# Substitutions in a minibinder against a Companilactobacillus chemotaxis protein

The target is a chemotaxis protein from Companilactobacillus, possibly just one domain of it.

Target sequence: MNPAQKRAVQYSGLINRLVSTIQENQDLLNPEFEILRKALDRDQVDKVDPVRYKRYQHDFEKGAVDYKKLADQLKKGKAPARLMGIHLSLVSSFNKYVEGCEMMSESINDDQTIDRQKFDDAEKIQDENMDKFSKLMQKMAAMGQ

Starting minibinder: MSEEAKRFAEFLESLIDPDDEEGKKIIEKAAENLDKFLERQKYRRGWGGSFYSAFFNEDFFDLLLQ

Computed backbone of the complex, before any changes:
């Protein structure tokens, strides 16, 4: 297998790991996010069951750590030459998305309070950069012709 | 499978040996999961909210708080 053939197969494996990990984290964390978002909007964070709150806090932290590892793997990935430009843009947008995830995790305090401004800013960063990332994924797919 | 996912697979398969059946399987699996990813992104916010977030309502939320 020549270097270009090996790169194509390895990049496919990387893309598969990327989208599969994102889907798994979305499935786990979205329900927890929606609960915390509604609790925050209603000024009822103190009314969330403490055991559930600690679980959500842990899950957000772990999700951000897992995404950071994934972002590092993506950055080290070697895209086929035709995809290199889009790949670099994917790396950039996903890194910014992960920064949003880290910021959101940091807004959820041990004393069962949430920094509202930081949580809101983090959500905006997440939404903007996942939108960019998803559009870049569509563009990458369309590069096949 | 969507046209985008098919084009992704066809492009990468054009770069490998036609007889590399293992490589084709890896590429086809990636295309399948890319297709699922692109479909799910229509309904996200925050942590990439899935279509599951469309099922939350005020009554369900109130139940979880109590």
């Amino acid at each position: 297998m020549n270097p270009a053939q090996k790169r194509a197969v390895q990049y496919s494996g990387l893309i598969n790991r990327l989208v599969s990990t994102i889907q798994e984290n979305q499935d786990l964390l979205n329900p927890e996010f929606e609960i915390l978002r509604k609790a925050l909007d209603r000024d009822q964070v103190d009314k969330v069951d403490p055991v559930r709150y600690k679980r959500y806090q842990h899950d957000f932290e772990k999700g951000a750590v897992d995404y950071k590892k994934l972002a590092d793997q993506l950055k080290k990935g070697k895209a086929p030459a035709r995809l290199m430009g889009i790949h670099l843009s994917l790396v950039s947008s996903f890194n910014k998305y992960v920064e949003g995830c880290e910021m959101m995790s940091e807004s959820i305090n041990d004393d069962q309070t949430i920094d509202r401004q930081k949580f809101d800013d983090a959500e905006k960063i997440q939404d903007e950069n996942m939108d960019k990332f998803s559009k870049l994924m569509q563009k990458m797919a369309a590069m096949g012709q | 499978m969507s046209e985008e996912a098919k084009r992704f697979a066809e492009f990468l398969e054009s770069l490998i040996d036609p007889d590399d059946e293992e490589g084709k399987k890896i590429i086809e699996k990636a295309a399948e999961n890319l297709d699922k990813f692109l479909e799910r992104q229509k309904y996200r916010r925050g942590w990439g909210g899935s279509f599951y977030s469309a099922f939350f309502n005020e009554d369900f939320f109130d139940l979880l708080l109590q």

All structures and outcomes here come from computation, not from experiment.

## Step 1: D17T

The binder's Asp17 sits in a loop and only grazes target Gln5. Threonine leaves the predicted stability of the complex unchanged. It makes the same marginal contact, so the charge probably matters little here. The starting sequence remains the working design.

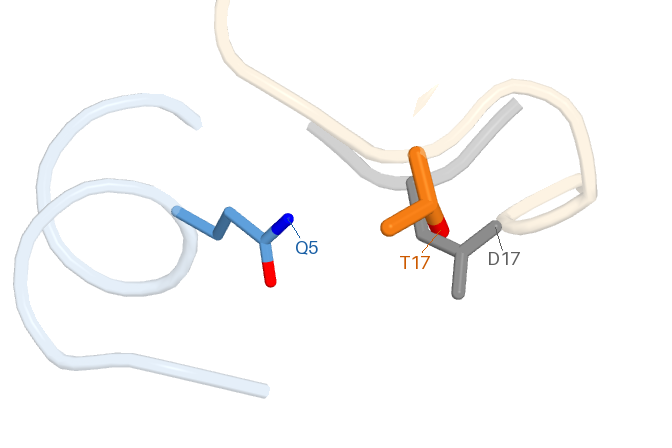
D17T beside target Gln5, with the old side chain gray, the new one orange and target residues blue. Only one of the repeated predictions is pictured each time, with dashes for its possible hydrogen bonds; the text follows the consensus of the predictions, so the two can differ.

## Step 2: F11L

Phe11, in the binder's first helix, rests against target Arg82, Leu83 and Gly144. The substitution is predicted to be neutral and is not kept. Leucine reaches the same residues, suggesting that this patch accepts a hydrophobic side chain without requiring a ring.

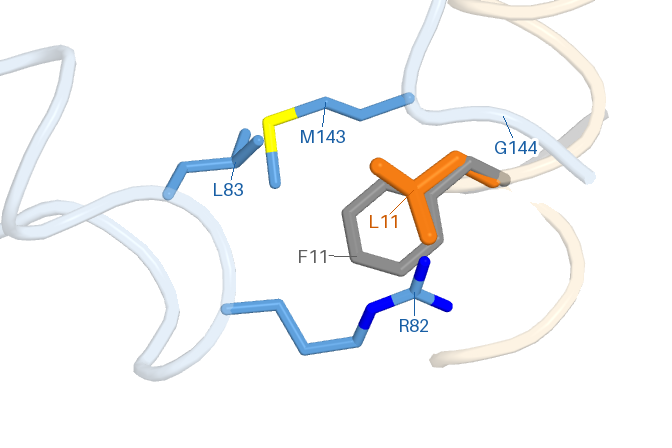
F11L with target Arg82, Leu83, Met143 and Gly144.

## Step 3: A30V

Ala30, in the binder's second helix, lies against target Ser12 and Asn16. Valine is predicted to destabilize the complex and is dropped. The variant has no reliable docked structure, but a branched side chain plausibly crowds a spot where the helices approach closely.

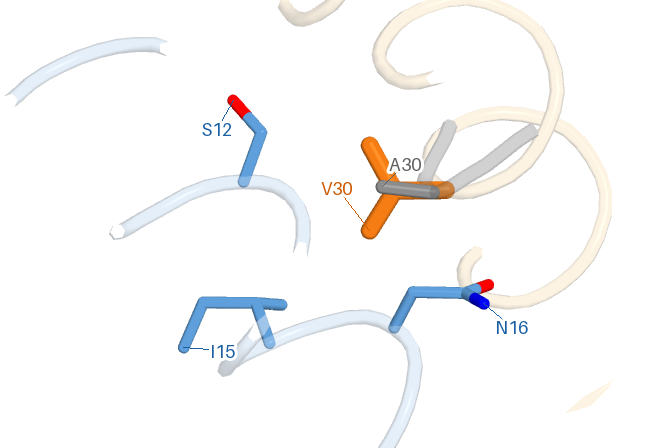
A30V with target Ser12, Ile15 and Asn16.

## Step 4: R7T + I16T

In the binder's first helix, Arg7 contacts target Gly144 and Gln145, while Ile16 in the following loop leans on target Gln5. Predicted stability stays about level, and neither substitution is kept. Thr7 retains both partners and hydrogen-bonds to Gln145, whereas Thr16 only skims the target's N-terminal residues. Small gains and losses may cancel.

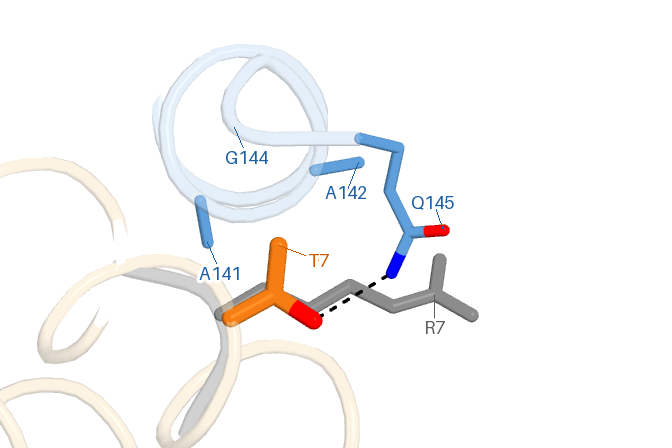
R7T with target Ala141, Ala142, Gly144 and Gln145.

## Step 5: Y52T

Tyr52, in the binder's third helix, brushes target Asn30. Threonine makes no appreciable difference to the prediction and is left behind. It has no persistent target contact, and although the binder's C-terminal residues pick up interactions, its Arg44 loses a hydrogen bond. The ring seems to contribute little.

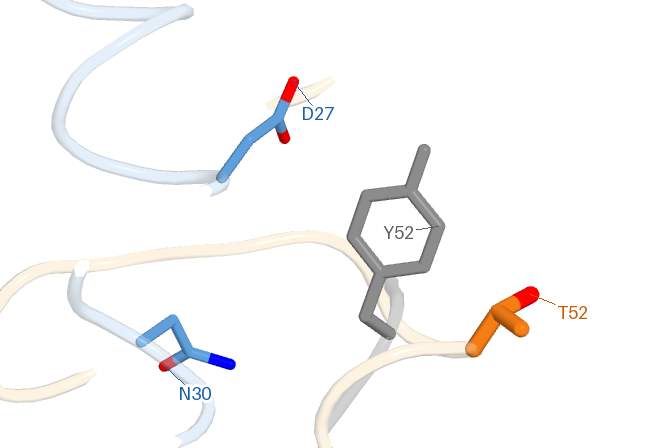
Y52T with target Asp27 and Asn30.

## Step 6: F37L

Phe37, in the binder's second helix, nestles among target Val19, Ile22, Gln23, Met130, Phe133, Ser134 and Met137. Leucine is predicted to destabilize the complex severely and is discarded. No dependable pose emerges. This largely hydrophobic pocket spans two target helices, and leucine probably cannot fill it as the broad, flat ring does.

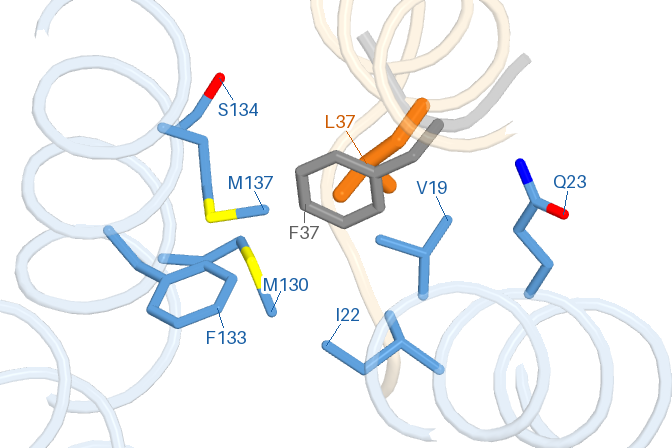
F37L with target Val19, Ile22, Gln23, Met130, Phe133, Ser134 and Met137.

## Step 7: L34K + R45L

Leu34, in the binder's second helix, touches target Met137. The binder's loop residue Arg45 lies against target Phe33 and forms a salt bridge with Glu34. Together the substitutions are predicted to destabilize the complex greatly, and both are dropped. The variant cannot be placed with confidence. A charge beside the methionine or the loss of the ion pair could be responsible, but the two cannot be separated.

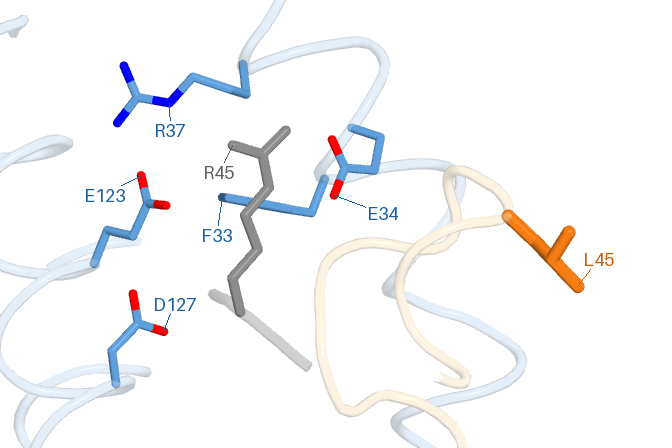
R45L, with the variant laid onto the earlier design's pose, beside target Phe33, Glu34, Arg37, Glu123 and Asp127.

## Step 8: K36I

Lys36, in the binder's second helix, makes only glancing contact with target Gln23. The modelled complex is about as stable with isoleucine, which is not adopted. Its contact is equally faint, so the added hydrophobic surface presumably finds little to bury against.

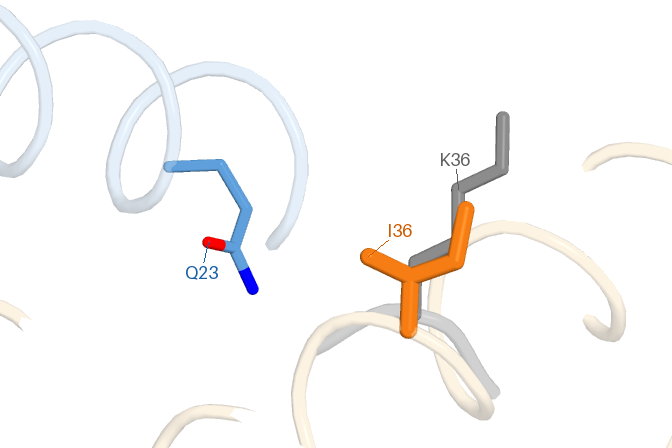
K36I with target Gln23.

## Step 9: R44A + E58K

The binder's loop residue Arg44 lies along target Met130 and Asp131, hydrogen-bonding to the backbone of the first and pairing with the charge of the second. Glu58, in the binder's fourth helix, forms a salt bridge with target Arg42. The predicted effect is negligible, and the working design stands.

Neither new residue keeps a steady contact. Hydrogen bonds appear instead from binder Arg40 to the backbone of target Gln23, and from the backbone of binder Gly46 to target Tyr97. These may compensate, and exposed salt bridges often contribute little because water competes for the charges.

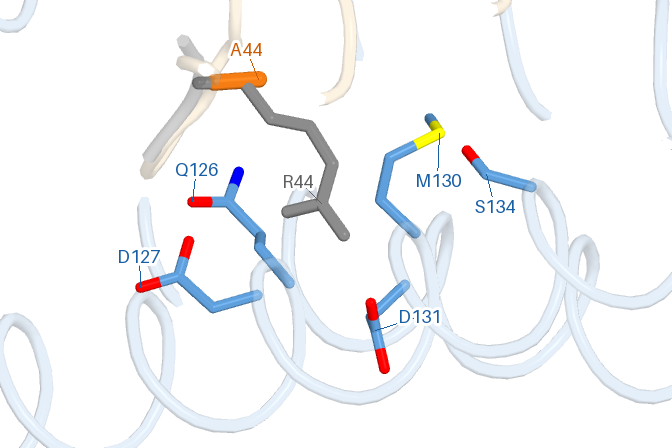
R44A with target Gln126, Asp127, Met130, Asp131 and Ser134.

## Step 10: A30Q

Here glutamine replaces the binder's Ala30, whose methyl group meets target Ser12 and Asn16. A large destabilization is predicted, and alanine stays. Again there is no trustworthy pose. Glutamine suits helices and can form hydrogen bonds, so lack of room is the likelier explanation, as with valine.

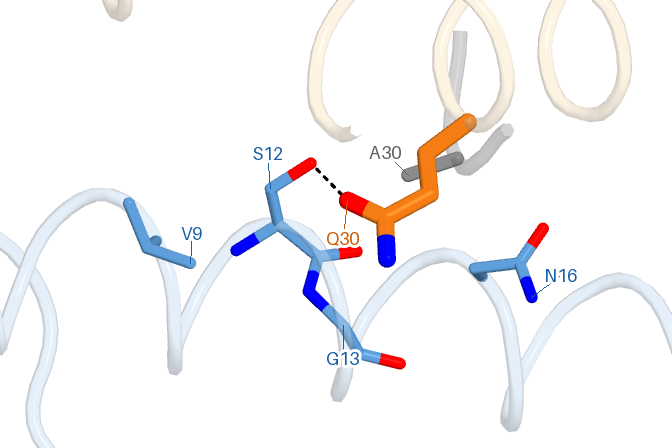
A30Q with target Val9, Ser12, Gly13 and Asn16.

## Step 11: L38F

Leu38, in the binder's second helix, contacts target Met137 and Gln138. Phenylalanine is predicted to stabilize the complex and enters the working design. The ring keeps both partners and extends to target Ala141, probably covering more nonpolar surface on that helix. Elsewhere, binder Leu12 gains contact with target Ser12, and binder Leu34 loses contact with Met137.

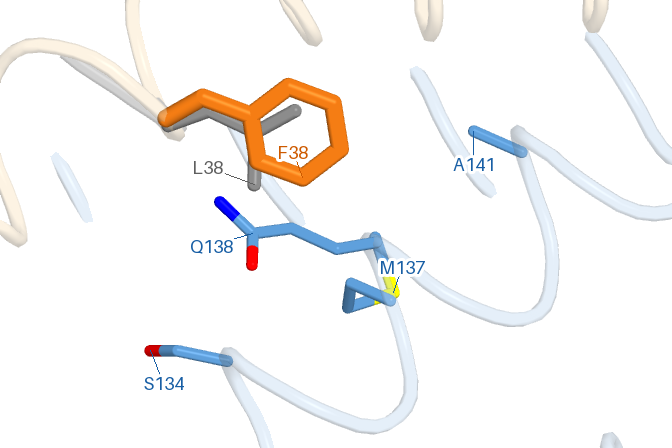
L38F with target Ser134, Met137, Gln138 and Ala141.

## Step 12: K29P

Lys29, in the binder's second helix, just reaches target Asn16. Proline is predicted to destabilize the complex and is rejected. Its contact is as light as lysine's, and binder Asp17 even gains a hydrogen bond to target Gln5, so contacts do not explain the loss. Proline lacks a backbone NH and may distort the helix just before the closely fitted Ala30.

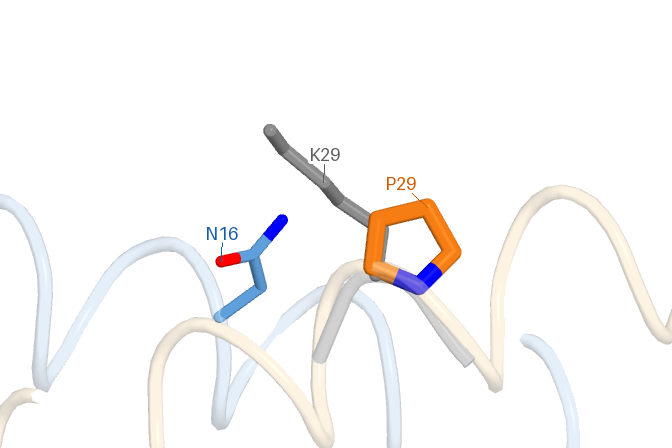
K29P with target Asn16.

## Step 13: E58S

In the working design, binder Glu58 lies against target Lys38 and forms salt bridges with both Lys38 and Arg42. Serine is predicted to destabilize the complex, so glutamate remains. The short, neutral side chain scarcely reaches Lys38 and forms neither bridge. That could explain the loss, but lysine here was tolerated alongside R44A in an earlier background, so an acid is not a general requirement.

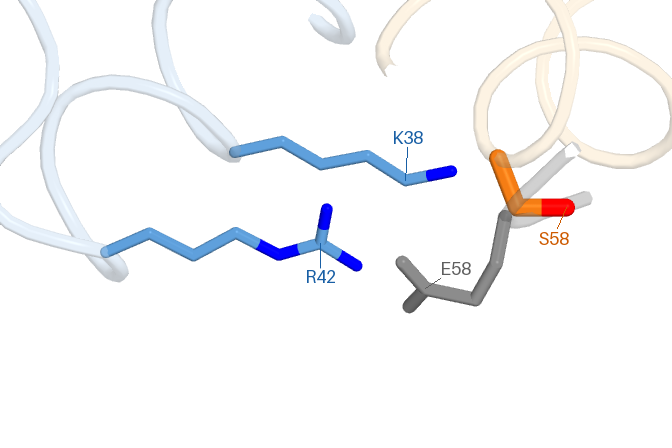
E58S with target Lys38 and Arg42.

## Step 14: F61H

Phe61, in the binder's fourth helix, lies across target Ile35, Lys38, Ala39 and Arg42. Histidine is predicted to stabilize the complex and is carried forward with L38F.

His61 itself has no lasting target contact. Binder Glu58 and Asp62 lose their salt bridges, while binder Asp59 pairs with target Arg52 and binder Asn57 meets target Pro31. The benefit seems to come from the C-terminal segment settling in a different position, rather than from anything histidine touches.

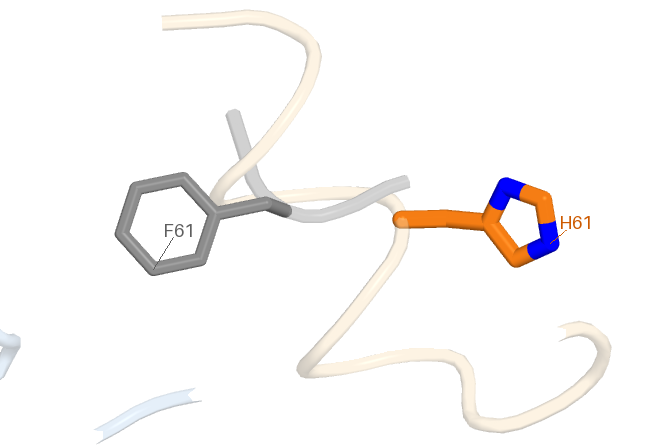
F61H, with the old binder laid onto the new pose and no target residue close enough to be drawn.

## Step 15: F11P + F37W

Binder Phe11 contacts target Arg82, Leu83 and Gly144, and binder Phe37 occupies the pocket formed by target Val19, Ile22, Phe133, Ser134 and Met137. The pair is predicted to destabilize the complex sharply and is not kept.

Pro11 touches target Arg82 and Gln145, Trp37 exchanges Ile22 for Met130, and binder Phe8 loses target Ile15 and Ala141. Proline may disrupt the first helix, or tryptophan may be too bulky for the pocket. Neither can be blamed alone.

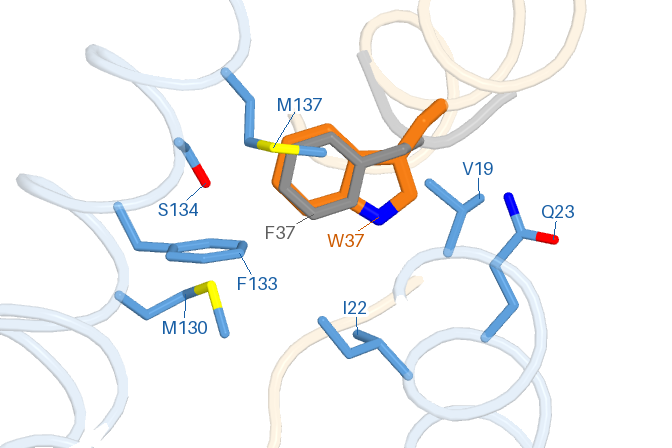
F37W with target Val19, Ile22, Gln23, Met130, Phe133, Ser134 and Met137.

## Step 16: F38Y

The binder's Phe38 covers target Met137, Gln138 and Ala141. Tyrosine gives essentially the same predicted stability, and phenylalanine is retained. The new ring contacts target Ser134, Lys135 and Gln138, a more polar setting that may suit its hydroxyl. Since either ring serves, aromatic bulk may matter more than the exact partners.

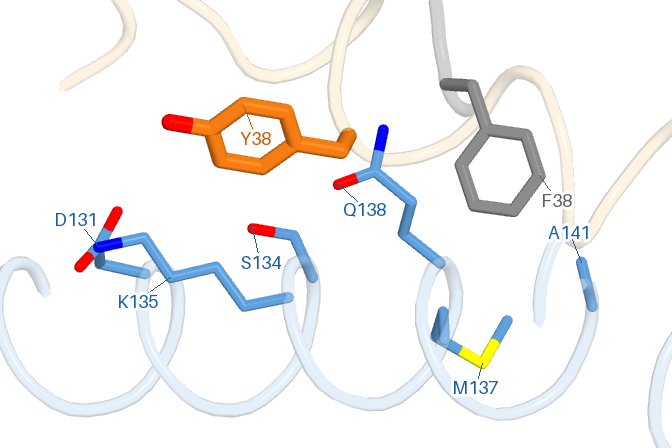
F38Y with target Asp131, Ser134, Lys135, Met137, Gln138 and Ala141.

## Step 17: G49T

Gly49, in a binder loop, passes lightly over target Gln26 and Asn30. With threonine the prediction holds steady, and the working design is unchanged. The side chain also grazes target Glu34 but makes no firm contact, suggesting spare room with little to grip.

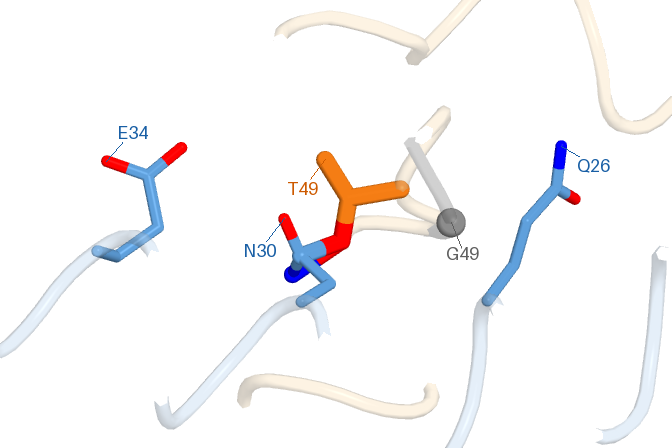
G49T with target Gln26, Asn30 and Glu34.

## Step 18: A30S

Serine adds a hydroxyl to binder Ala30, against target Ser12 and Asn16. It is predicted to destabilize the complex and is set aside. Ser30 keeps both contacts and hydrogen-bonds to the backbone of Ser12, but binder Ile27 loses its contact with that residue. Even this small addition may disturb the close fit, and the hydrogen bond may not repay the cost of burying a hydroxyl.

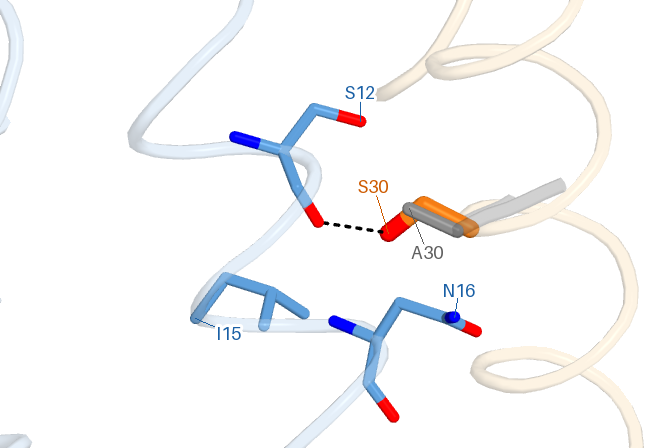
A30S with target Ser12, Ile15 and Asn16.

## Step 19: R7A + L12M

In the binder's first helix, Arg7 now touches target Gln145, and Leu12 contacts target Ala8 and Ser12. The combination is predicted to stabilize the complex, and both substitutions are kept.

Ala7 still meets Gln145. Met12 keeps Ala8, gives up Ser12 and reaches target Tyr11 and Pro80. Binder Phe8 and Ile26 now contact target Ser12, and Phe8 gains a backbone hydrogen bond with target Ala141. Flexible methionine may seat the helix better, and alanine may favor its folding, but their contributions are not isolated.

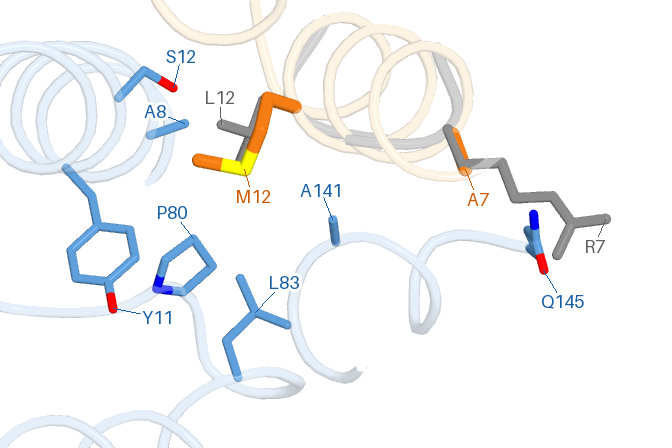
R7A + L12M with target Ala8, Tyr11, Ser12, Pro80, Leu83, Ala141 and Gln145.

## The final design

The best design carries R7A + L12M + L38F + F61H. Its interface is modelled with confidence, and its complex is predicted to be far more stable than the starting one.

Final sequence: MSEEAKAFAEFMESLIDPDDEEGKKIIEKAAENLDKFFERQKYRRGWGGSFYSAFFNEDFHDLLLQ

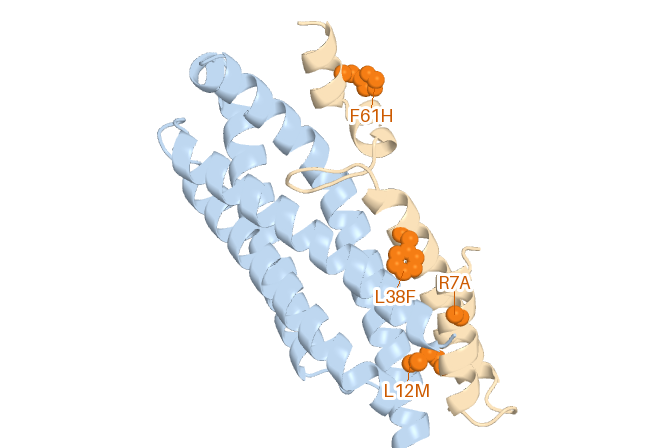
The whole final complex, with the target pale blue, the binder pale orange and side chains that differ from the start as orange spheres.

## What the target wants from a binder

The predictions favor close, largely nonpolar packing by the binder's second helix. They prefer phenylalanine at position 37, in the pocket around target Val19, Phe133 and Met137, and an aromatic ring at 38, beside target Gln138. Position 30 does best as alanine, against target Ser12 and Asn16.

On the first helix, they favor hydrophobic side chains: phenylalanine or leucine at 11, near target Leu83, and methionine at 12, near target Tyr11 and Pro80, tested only together with Ala7. Binder Phe8 and Trp47 also make extensive nonpolar contacts, the latter among target Phe33, Phe60, Tyr67 and Met104. Binder Asn33 hydrogen-bonds to target Asn16 and Ser20, and binder Arg40 pairs with target Asp27. These residues were never varied, so their importance is inferred from the structure alone.

At the binder's C-terminal end, the favored arrangement has histidine at 61, with Asp59 and Asp62 facing target Arg52. Lightly engaged binder positions such as 17, 36, 49 and 52 tolerate the substitutions tried without predicted gain.

The predictions argue against enlarging Ala30, shrinking Phe37, putting proline into the contacting helices, or combining L34K with R45L. They also show that an extra hydrogen bond need not help, particularly where it disturbs the packing around it.